Side-chain substitutions in a minibinder against a tea plant glycosyltransferase

The target, a UDP-glycosyltransferase domain-containing protein from Camellia sinensis: MYISFGSFFNLQLQEMEEIVRGLLESNRPFLWVLRVLPDGEKQEDKLSCKEKLEKQGLIVPWCSQVEVLSHPSVGRFVTHCGWNSTLESLVLGIPVLCLPQFTDQPTNAKLLEDEFETGVRAMENDEGIVEGDEIKRCIELVMGDGKIGEEIKKNSKKWKYLAKEAVKEGGSSHKNLRTFVDEIDDGF

The starting binder, 66 residues long: SMEETMRKLRAALRRLREARRNGGGMTEEEFIALMKEIMTLEMLLVAMDPRFLELLREFMRRRGHN

Predicted starting complex, target first:
Amino acid sequence: MYISFGSFFNLQLQEMEEIVRGLLESNRPFLWVLRVLPDGEKQEDKLSCKEKLEKQGLIVPWCSQVEVLSHPSVGRFVTHCGWNSTLESLVLGIPVLCLPQFTDQPTNAKLLEDEFETGVRAMENDEGIVEGDEIKRCIELVMGDGKIGEEIKKNSKKWKYLAKEAVKEGGSSHKNLRTFVDEIDDGF
Amino acid sequence: SMEETMRKLRAALRRLREARRNGGGMTEEEFIALMKEIMTLEMLLVAMDPRFLELLREFMRRRGHN
Repeated sequence: MYISFGSFFNLQLQEMEEIVRGLLESNRPFLWVLRVLPDGEKQEDKLSCKEKLEKQGLIVPWCSQVEVLSHPSVGRFVTHCGWNSTLESLVLGIPVLCLPQFTDQPTNAKLLEDEFETGVRAMENDEGIVEGDEIKRCIELVMGDGKIGEEIKKNSKKWKYLAKEAVKEGGSSHKNLRTFVDEIDDGF
Repeated sequence: SMEETMRKLRAALRRLREARRNGGGMTEEEFIALMKEIMTLEMLLVAMDPRFLELLREFMRRRGHN
């Protein structure tokens, strides 16, 4: 299970502790990307259960996300549902647990759960915090052999297959792609 | 084809821009359908050429500072 919340967002300690609780109770192997803070502090050093976490999974300051998600041992992706991470999940056929934070992320999470049917959204409590029990519930839904987990896996394979078929029609110059992206940027 | 996918994405993004400027004359259902269309087209472009993802990442970083 691969866990990343993007490169520019730092979770509050309370939110991280709930994720820790959900991970420990799931008893699933994981790779969690926790960026080193600007002052040089490692975020994992603030966690109350660091030693237990490190027995179950790996915490790293950085990795190549596409290379990790392409690895056969990575079957699930826990994400904030940033635009690029959402697209990567569809192209690579990786079921998602959605923990959206801000901007377009809630919309992307809704699309993954309701329209593409390749993920589940963790629900916030009345204080806007996703609790560890909810994280555990979502992990079990996405990774389990239940009806929801099987449909999510099936749908993720469907979108991966469509992406794989599109590869046969690809091929453009890097300049042509750059011009296209610049044109849509200017149009906004 | 890649050109057709790019053309469709350009048109869909123009529809989104116009809906935002007009103060939301689009229903929630219409908006969700448009966003699904946009994301599907982007997924296909990324699949056709993975370099498109890196260009999108740069584009999203610029917008994330708004």

The site is largely helical. Binder helix 2 crosses target W83, L87, L90, V91 and F116 and reaches W159 and A163. Helices 1 and 3 cover a hydrophobic strip formed by target L177, F180, V181 and I184, bordered by the acidic E183 and D185. Helix 3 also meets target N84 and E88. All structures and binding effects here are computed, and none has been measured.

Mutant 1 carries R17->F and L55->I. In helix 1, R17 hydrogen bonds to the backbone of target G187, while L55 in helix 3 rests on target L177, R178 and V181. The pair ranks level with the starting design, which remains the current lead. F17 trades the hydrogen bond for contact with target F188, and I55 keeps L177 and V181 but loses R178. Gains and losses may simply balance.

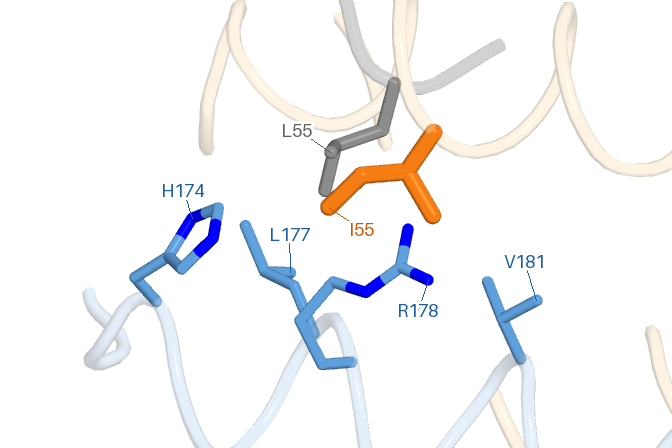
L55->I beside target H174, L177, R178 and V181, with the old side chain gray, the new one orange and target residues blue, as in the other close-ups. These views use one predicted model apiece and draw its polar contacts as dashes; the text follows the consensus of the predictions, so the two can differ.

Mutant 2 carries L53->Y in helix 3, where the leucine lies against target N84 and E88. The modelled interaction gets stronger, and this mutant becomes the current lead. Y53 hydrogen bonds to E88 and to both the side chain and backbone of N84, and it also reaches target W83. The likely reason is that tyrosine keeps a hydrophobic surface while offering a hydroxyl to polar neighbours that leucine cannot satisfy.

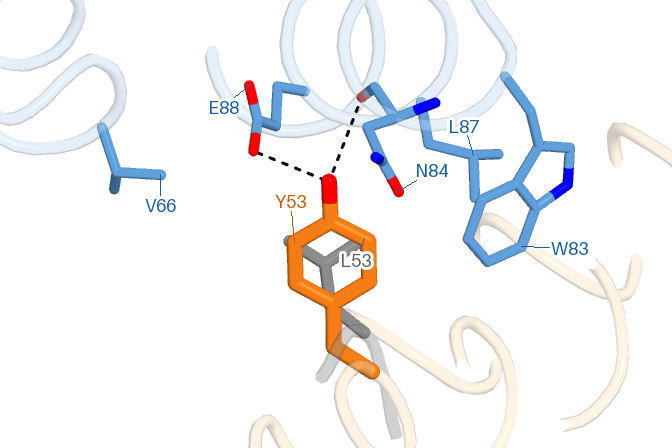
L53->Y with target V66, W83, N84, L87 and E88.

Mutant 3 combines E42->M and F59->A. In helix 2, E42 hydrogen bonds to target W83 and contacts L87; in helix 3, F59 covers target V181, I184 and D185. The ranking is essentially unchanged, and neither substitution is kept. M42 loses the hydrogen bond but stays against W83 and L87 and adds target F188, while A59 retains only D185. A long, flexible nonpolar chain seems acceptable at position 42, although opposing effects could be hidden in the pair.

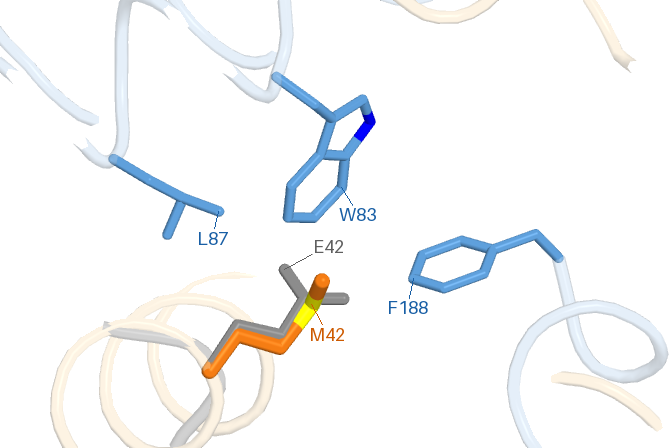
E42->M with target W83, L87 and F188.

Mutant 4 introduces F52->L and N66->S. F52 in helix 3 sits on target L177 and F180, and the terminal N66 has no consistent partner. This design ranks higher, so both substitutions enter the current lead. L52 keeps the same partners, S66 lightly brushes target H80, G82, W83 and N84, and binder L45 now reaches target F180. A smaller residue at 52 may let the helices settle differently, but the contributions of the two changes cannot be separated.

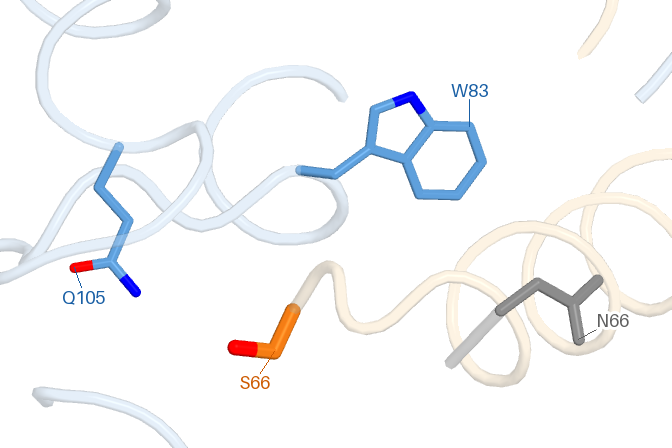
N66->S near target W83 and Q105, with the old binder superimposed on the new pose.

Mutant 5 places tyrosines at two positions, E42->Y and L52->Y. E42 contacts target W83 and L87, hydrogen bonding to the former, and L52 lies on target L177 and F180. The modelled interaction is far weaker, and the mutant is dropped. No reliable binding geometry emerges, so new contacts cannot be assigned. A rigid ring may crowd W83, or a hydroxyl may be poorly accommodated on the hydrophobic strip; either substitution could be responsible.

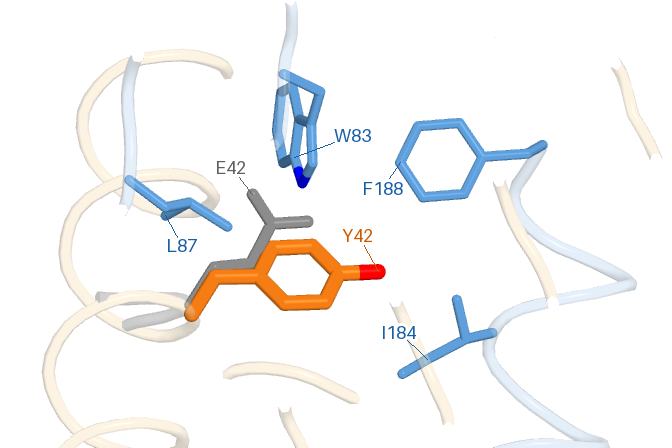
E42->Y with target W83, L87, I184 and F188.

Mutant 6 carries L13->Y in helix 1 and L56->Y in helix 3. L13 touches target I184 and F188, and L56 touches target W83. The design ranks lower and is set aside. Y13 keeps only I184, while Y56 leaves W83 and merely grazes target F180, V181 and I184. Binder Y53 also loses its hydrogen bond to target N84. The larger rings apparently fit less well than the leucines at one or both positions.

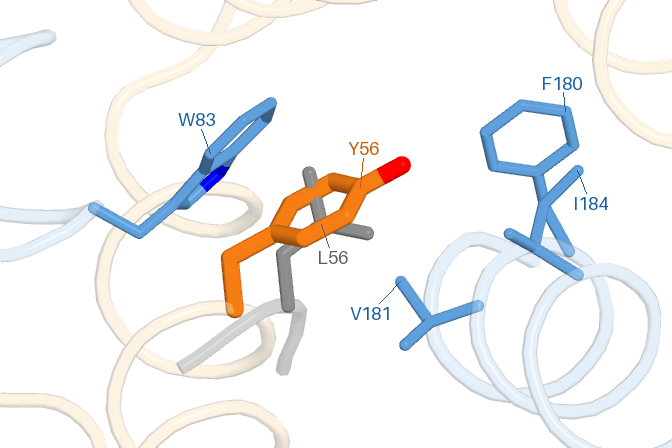
L56->Y with target W83, F180, V181 and I184.

Mutant 7 pairs R17->L with Y53->W. R17 lies along target G187 and F188, bonding to the G187 backbone, and Y53 hydrogen bonds to target N84 and E88. The modelled interaction weakens, so the current lead stands. L17 keeps its neighbours without the hydrogen bond. W53 adds target L87 and bonds to N84, but no longer to E88. Since mutant 1 tolerates the loss of R17, suspicion falls on the missing tyrosine hydroxyl, though this pair does not prove it.

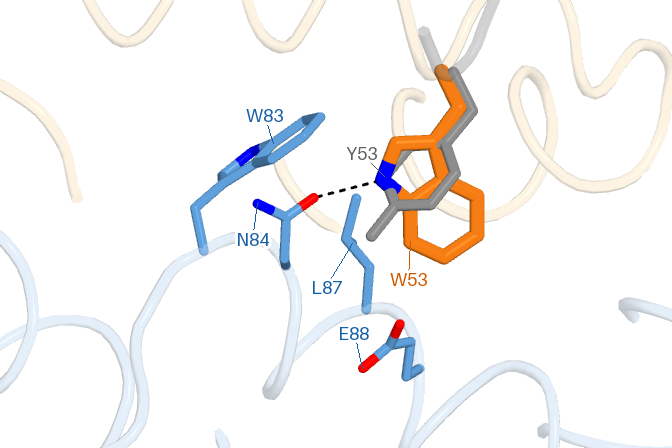
Y53->W with target W83, N84, L87 and E88.

Mutant 8 carries M43->W and R61->L. M43 in helix 2 sits among target L90, V91, W159 and A163, whereas R61 in helix 3 only skims target F8. The result ranks below the current lead and is not retained. W43 keeps the methionine's partners and adds target L162, and L61 has no persistent contact. The contacts do not explain the decline; the bulky indole may fit awkwardly, or the arginine's charge may be missed.

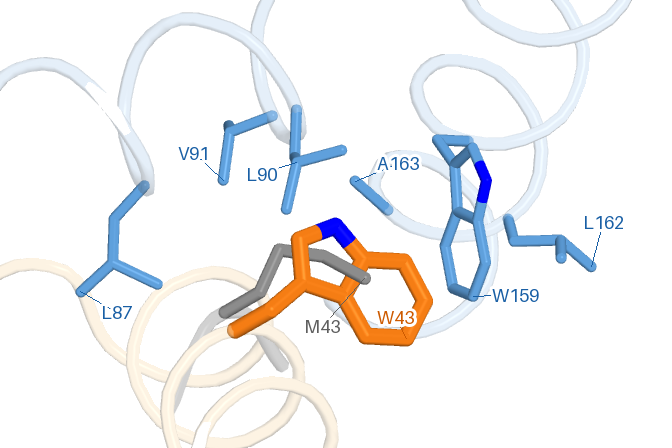
M43->W with target L87, L90, V91, W159, L162 and A163.

Mutant 9 has the single substitution L44->F in helix 2, where the leucine is in marginal contact with target L162 and A166. The modelled interaction gets weaker, and leucine stays. F44 settles against L162, while binder L52 loses target F180. The ring may shift the binder slightly, improving a peripheral contact at the expense of one on the hydrophobic strip.

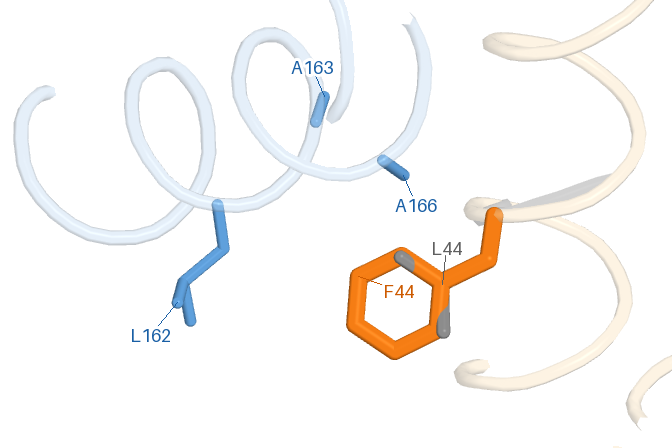
L44->F with target L162, A163 and A166.

Mutant 10 combines M39->H and R63->S. M39 in helix 2 lies against target T86, L87 and F116, and R63 in helix 3 against target F188. This design ranks far lower and is discarded. Its placement on the target is too uncertain to read contacts from. A polar, rigid imidazole is plausibly a poor replacement for methionine in this mostly hydrophobic patch, but a contribution from S63 cannot be excluded.

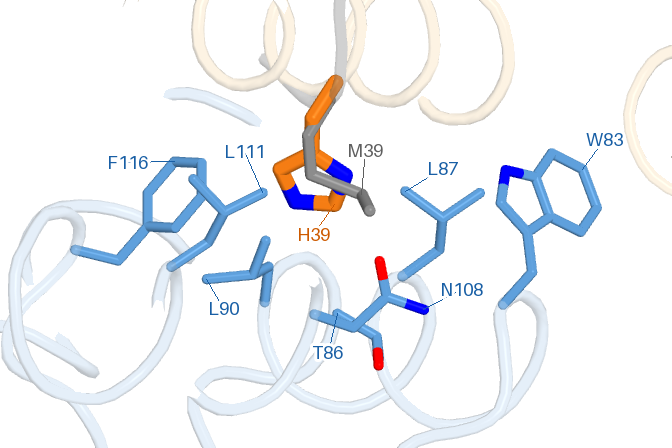
M39->H superimposed on the earlier design's pose, with target W83, T86, L87, L90, N108, L111 and F116.

Mutant 11 carries E42->V alone, replacing the glutamate that hydrogen bonds to target W83 and touches L87. The modelled interaction becomes much weaker, with no dependable pose, and E42 is retained. Loss of the hydrogen bond is unlikely to be the whole cause, because methionine also lacks it and is tolerated in mutant 3. More probably, the short, beta-branched valine cannot reach along W83, and it is also less favorable in a helix.

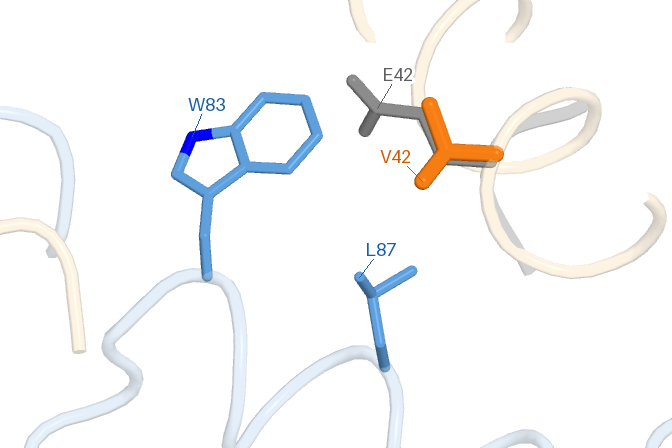
E42->V with target W83 and L87.

Mutant 12 carries E42->Q and H65->F. E42 contacts target W83 and L87, with a hydrogen bond to W83, and H65 in the C-terminal tail hydrogen bonds to target D104. The pair ranks higher and becomes the current lead. Q42 preserves the bond to W83, though not the L87 contact. F65 gives up its hydrogen bond but lies against both D104 and W83, and binder M35, I38 and M39 now touch W83 too. Fuller enclosure of this tryptophan and removal of a nearby charge may both help, but neither substitution is tested alone.

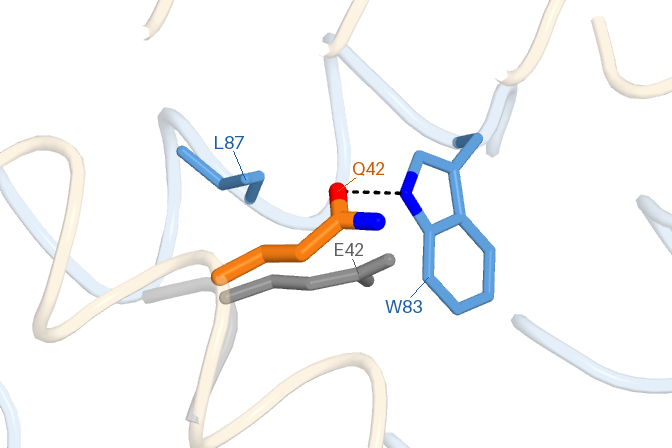
E42->Q with target W83 and L87.

Mutant 13 introduces F31->Y in helix 2, where the phenylalanine only just reaches target T107. Its rank is about that of the current lead, which keeps F31. Y31 makes the same faint contact. The added hydroxyl finds no target partner, which probably explains its lack of effect.

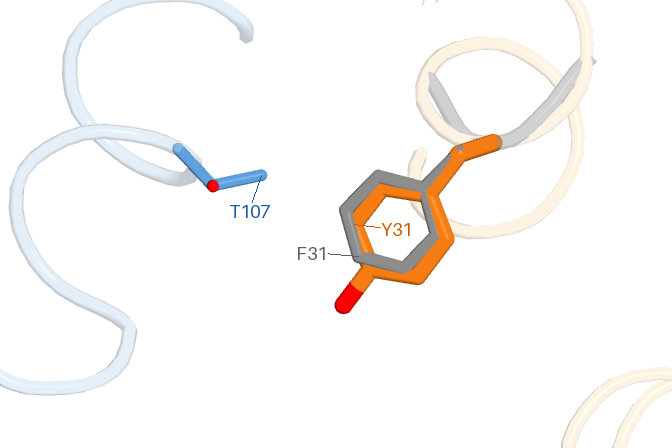
F31->Y with target T107.

Mutant 14 carries L45->E in helix 2, where the leucine rests on target F180. It ranks far below the current lead and is rejected. The binder no longer adopts a well-defined position on the target. The likely cause is a carboxylate placed against the hydrophobic strip, where it would have to shed water with little compensation.

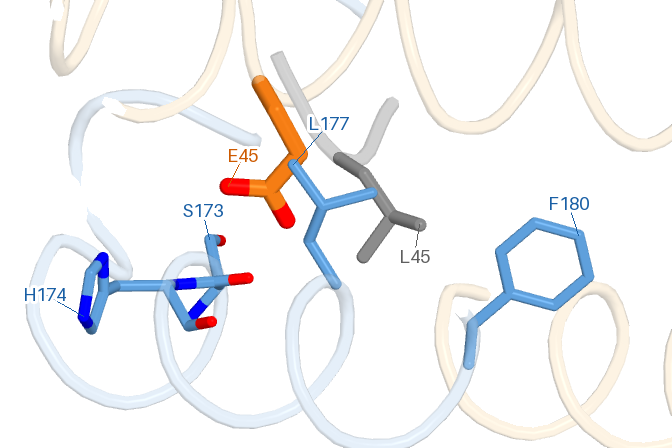
L45->E with target S173, H174, L177 and F180.

Mutant 15 carries R63->Q. In the current lead, R63 forms a salt bridge with target D185 and a hydrogen bond to its backbone. The modelled interaction holds steady, and the substitution is not adopted. Q63 lies against target F188 instead, and binder S66 loses a hydrogen bond to target T103. The salt bridge thus appears dispensable, perhaps because it sits at the rim and binder R62 also pairs with D185.

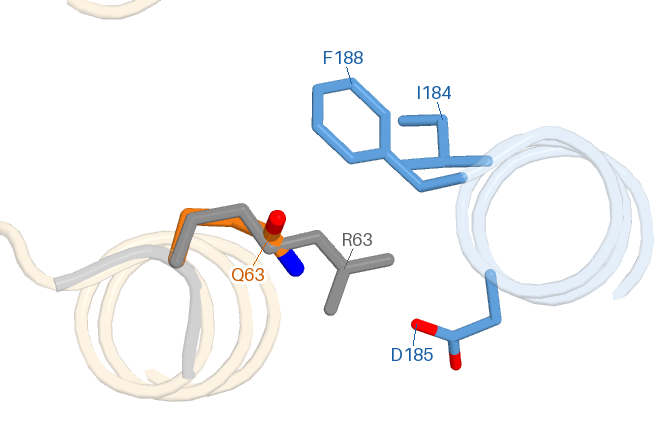
R63->Q with target I184, D185 and F188.

Mutant 16 pairs L13->I with R57->E. L13 touches target I184, and R57 in helix 3 touches target N84. The design ranks lower, leaving the current lead in place. I13 shifts from I184 to target F188, while E57 stays beside N84. Beta-branching may spoil the fit at position 13, or the new negative charge may be unwelcome near target E88; the pair does not distinguish these explanations.

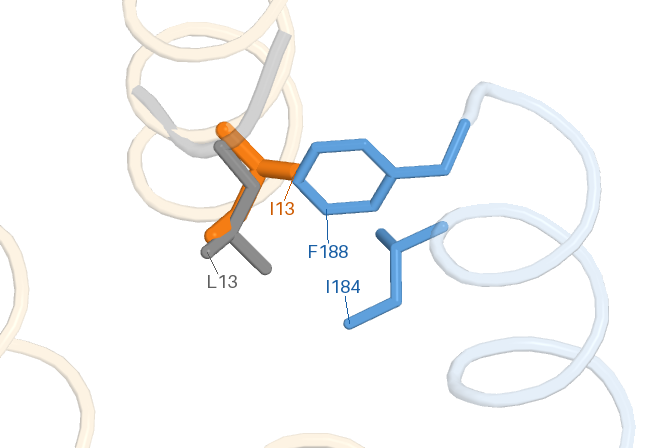
L13->I with target I184 and F188.

Mutant 17 carries A11->E in helix 1, at a position with no regular target contact. The ranking shows no real change, so A11 is kept. E11 likewise stays clear of the target. A glutamate is probably harmless here because it can remain in solvent.

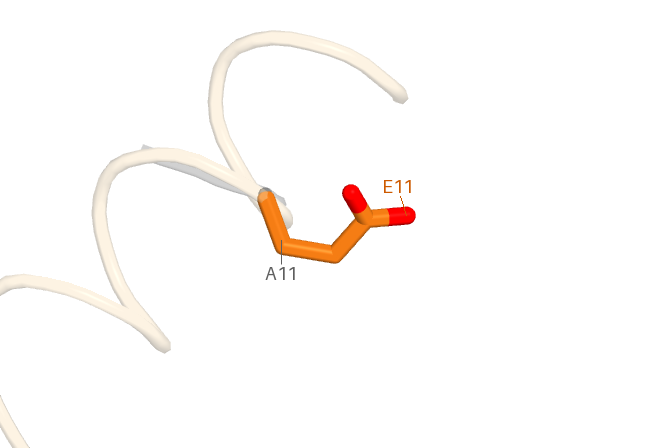
A11->E, with no target residue close enough to be drawn.

Mutant 18 combines E3->D and M48->L. E3 in helix 1 lies away from the target, and M48 at the end of helix 2 touches target A166 and E169. The modelled interaction is weaker, and neither change is carried forward. D3 remains out of contact, and L48 keeps A166 but loses E169. Leucine's shorter reach may be responsible, although aspartate could also destabilize the first helix.

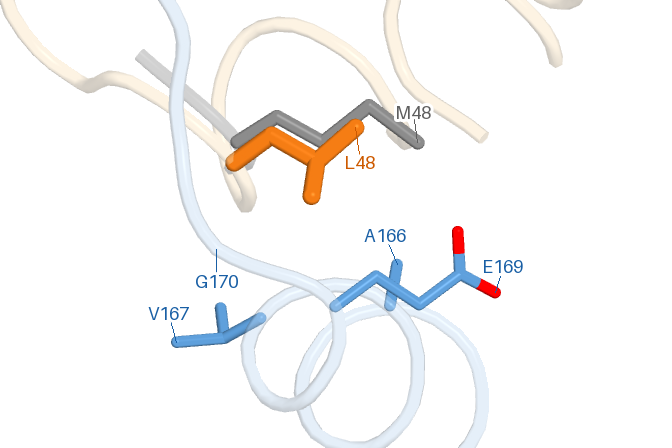
M48->L with target A166, V167, E169 and G170.

The best design overall is mutant 12, which accumulates E42->Q, F52->L, L53->Y, H65->F and N66->S. It ranks far higher than the starting binder, and its interface is predicted with confidence.

Its sequence: SMEETMRKLRAALRRLREARRNGGGMTEEEFIALMKEIMTLQMLLVAMDPRLYELLREFMRRRGFS

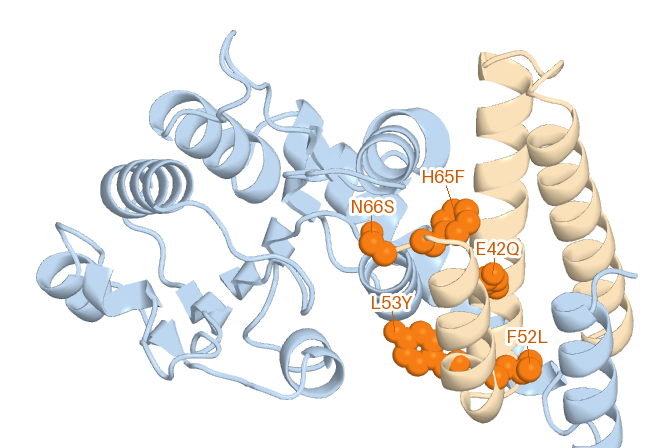
The final complex, with the target pale blue, the binder pale orange and side chains that differ from the start as orange spheres.

The predictions favor a binder that surrounds target W83, here with M35, I38, M39, Q42, M60 and F65. Position 42 appears to need a long, unbranched side chain: glutamine, glutamate and methionine all occur in designs that hold or improve their rank, whereas valine is strongly disfavored. Beside this cluster, target N84 and E88 favor tyrosine at position 53, the only gain traced to a single substitution. In the final model its hydrogen bond to E88 persists, and binder S66 bonds to target T103, D104 and Q105.

The hydrophobic surfaces favor aliphatic side chains of moderate size. These include leucine at 45 against target F180, leucines at 13 and 52 along the same strip, and methionines at 39 and 43 over the patch around target L90. Methionine at 48 reaches the edge at target A166 and E169. The support for most of these, apart from L45, comes from paired substitutions and is less certain. Positions 11, 31 and 63 accept the polar replacements E, Y and Q, respectively, without predicted benefit.

The clearest things to avoid are a negative charge at 45, a short branched residue at 42 and an aromatic ring at 44. Designs with larger rings at 13, 43 or 56, histidine at 39, tyrosines at 42 and 52, or tryptophan at 53 also rank lower, though each carries more than one change. On this target, the predictions reward side chains matched in shape and polarity to their neighbours more than they reward added bulk.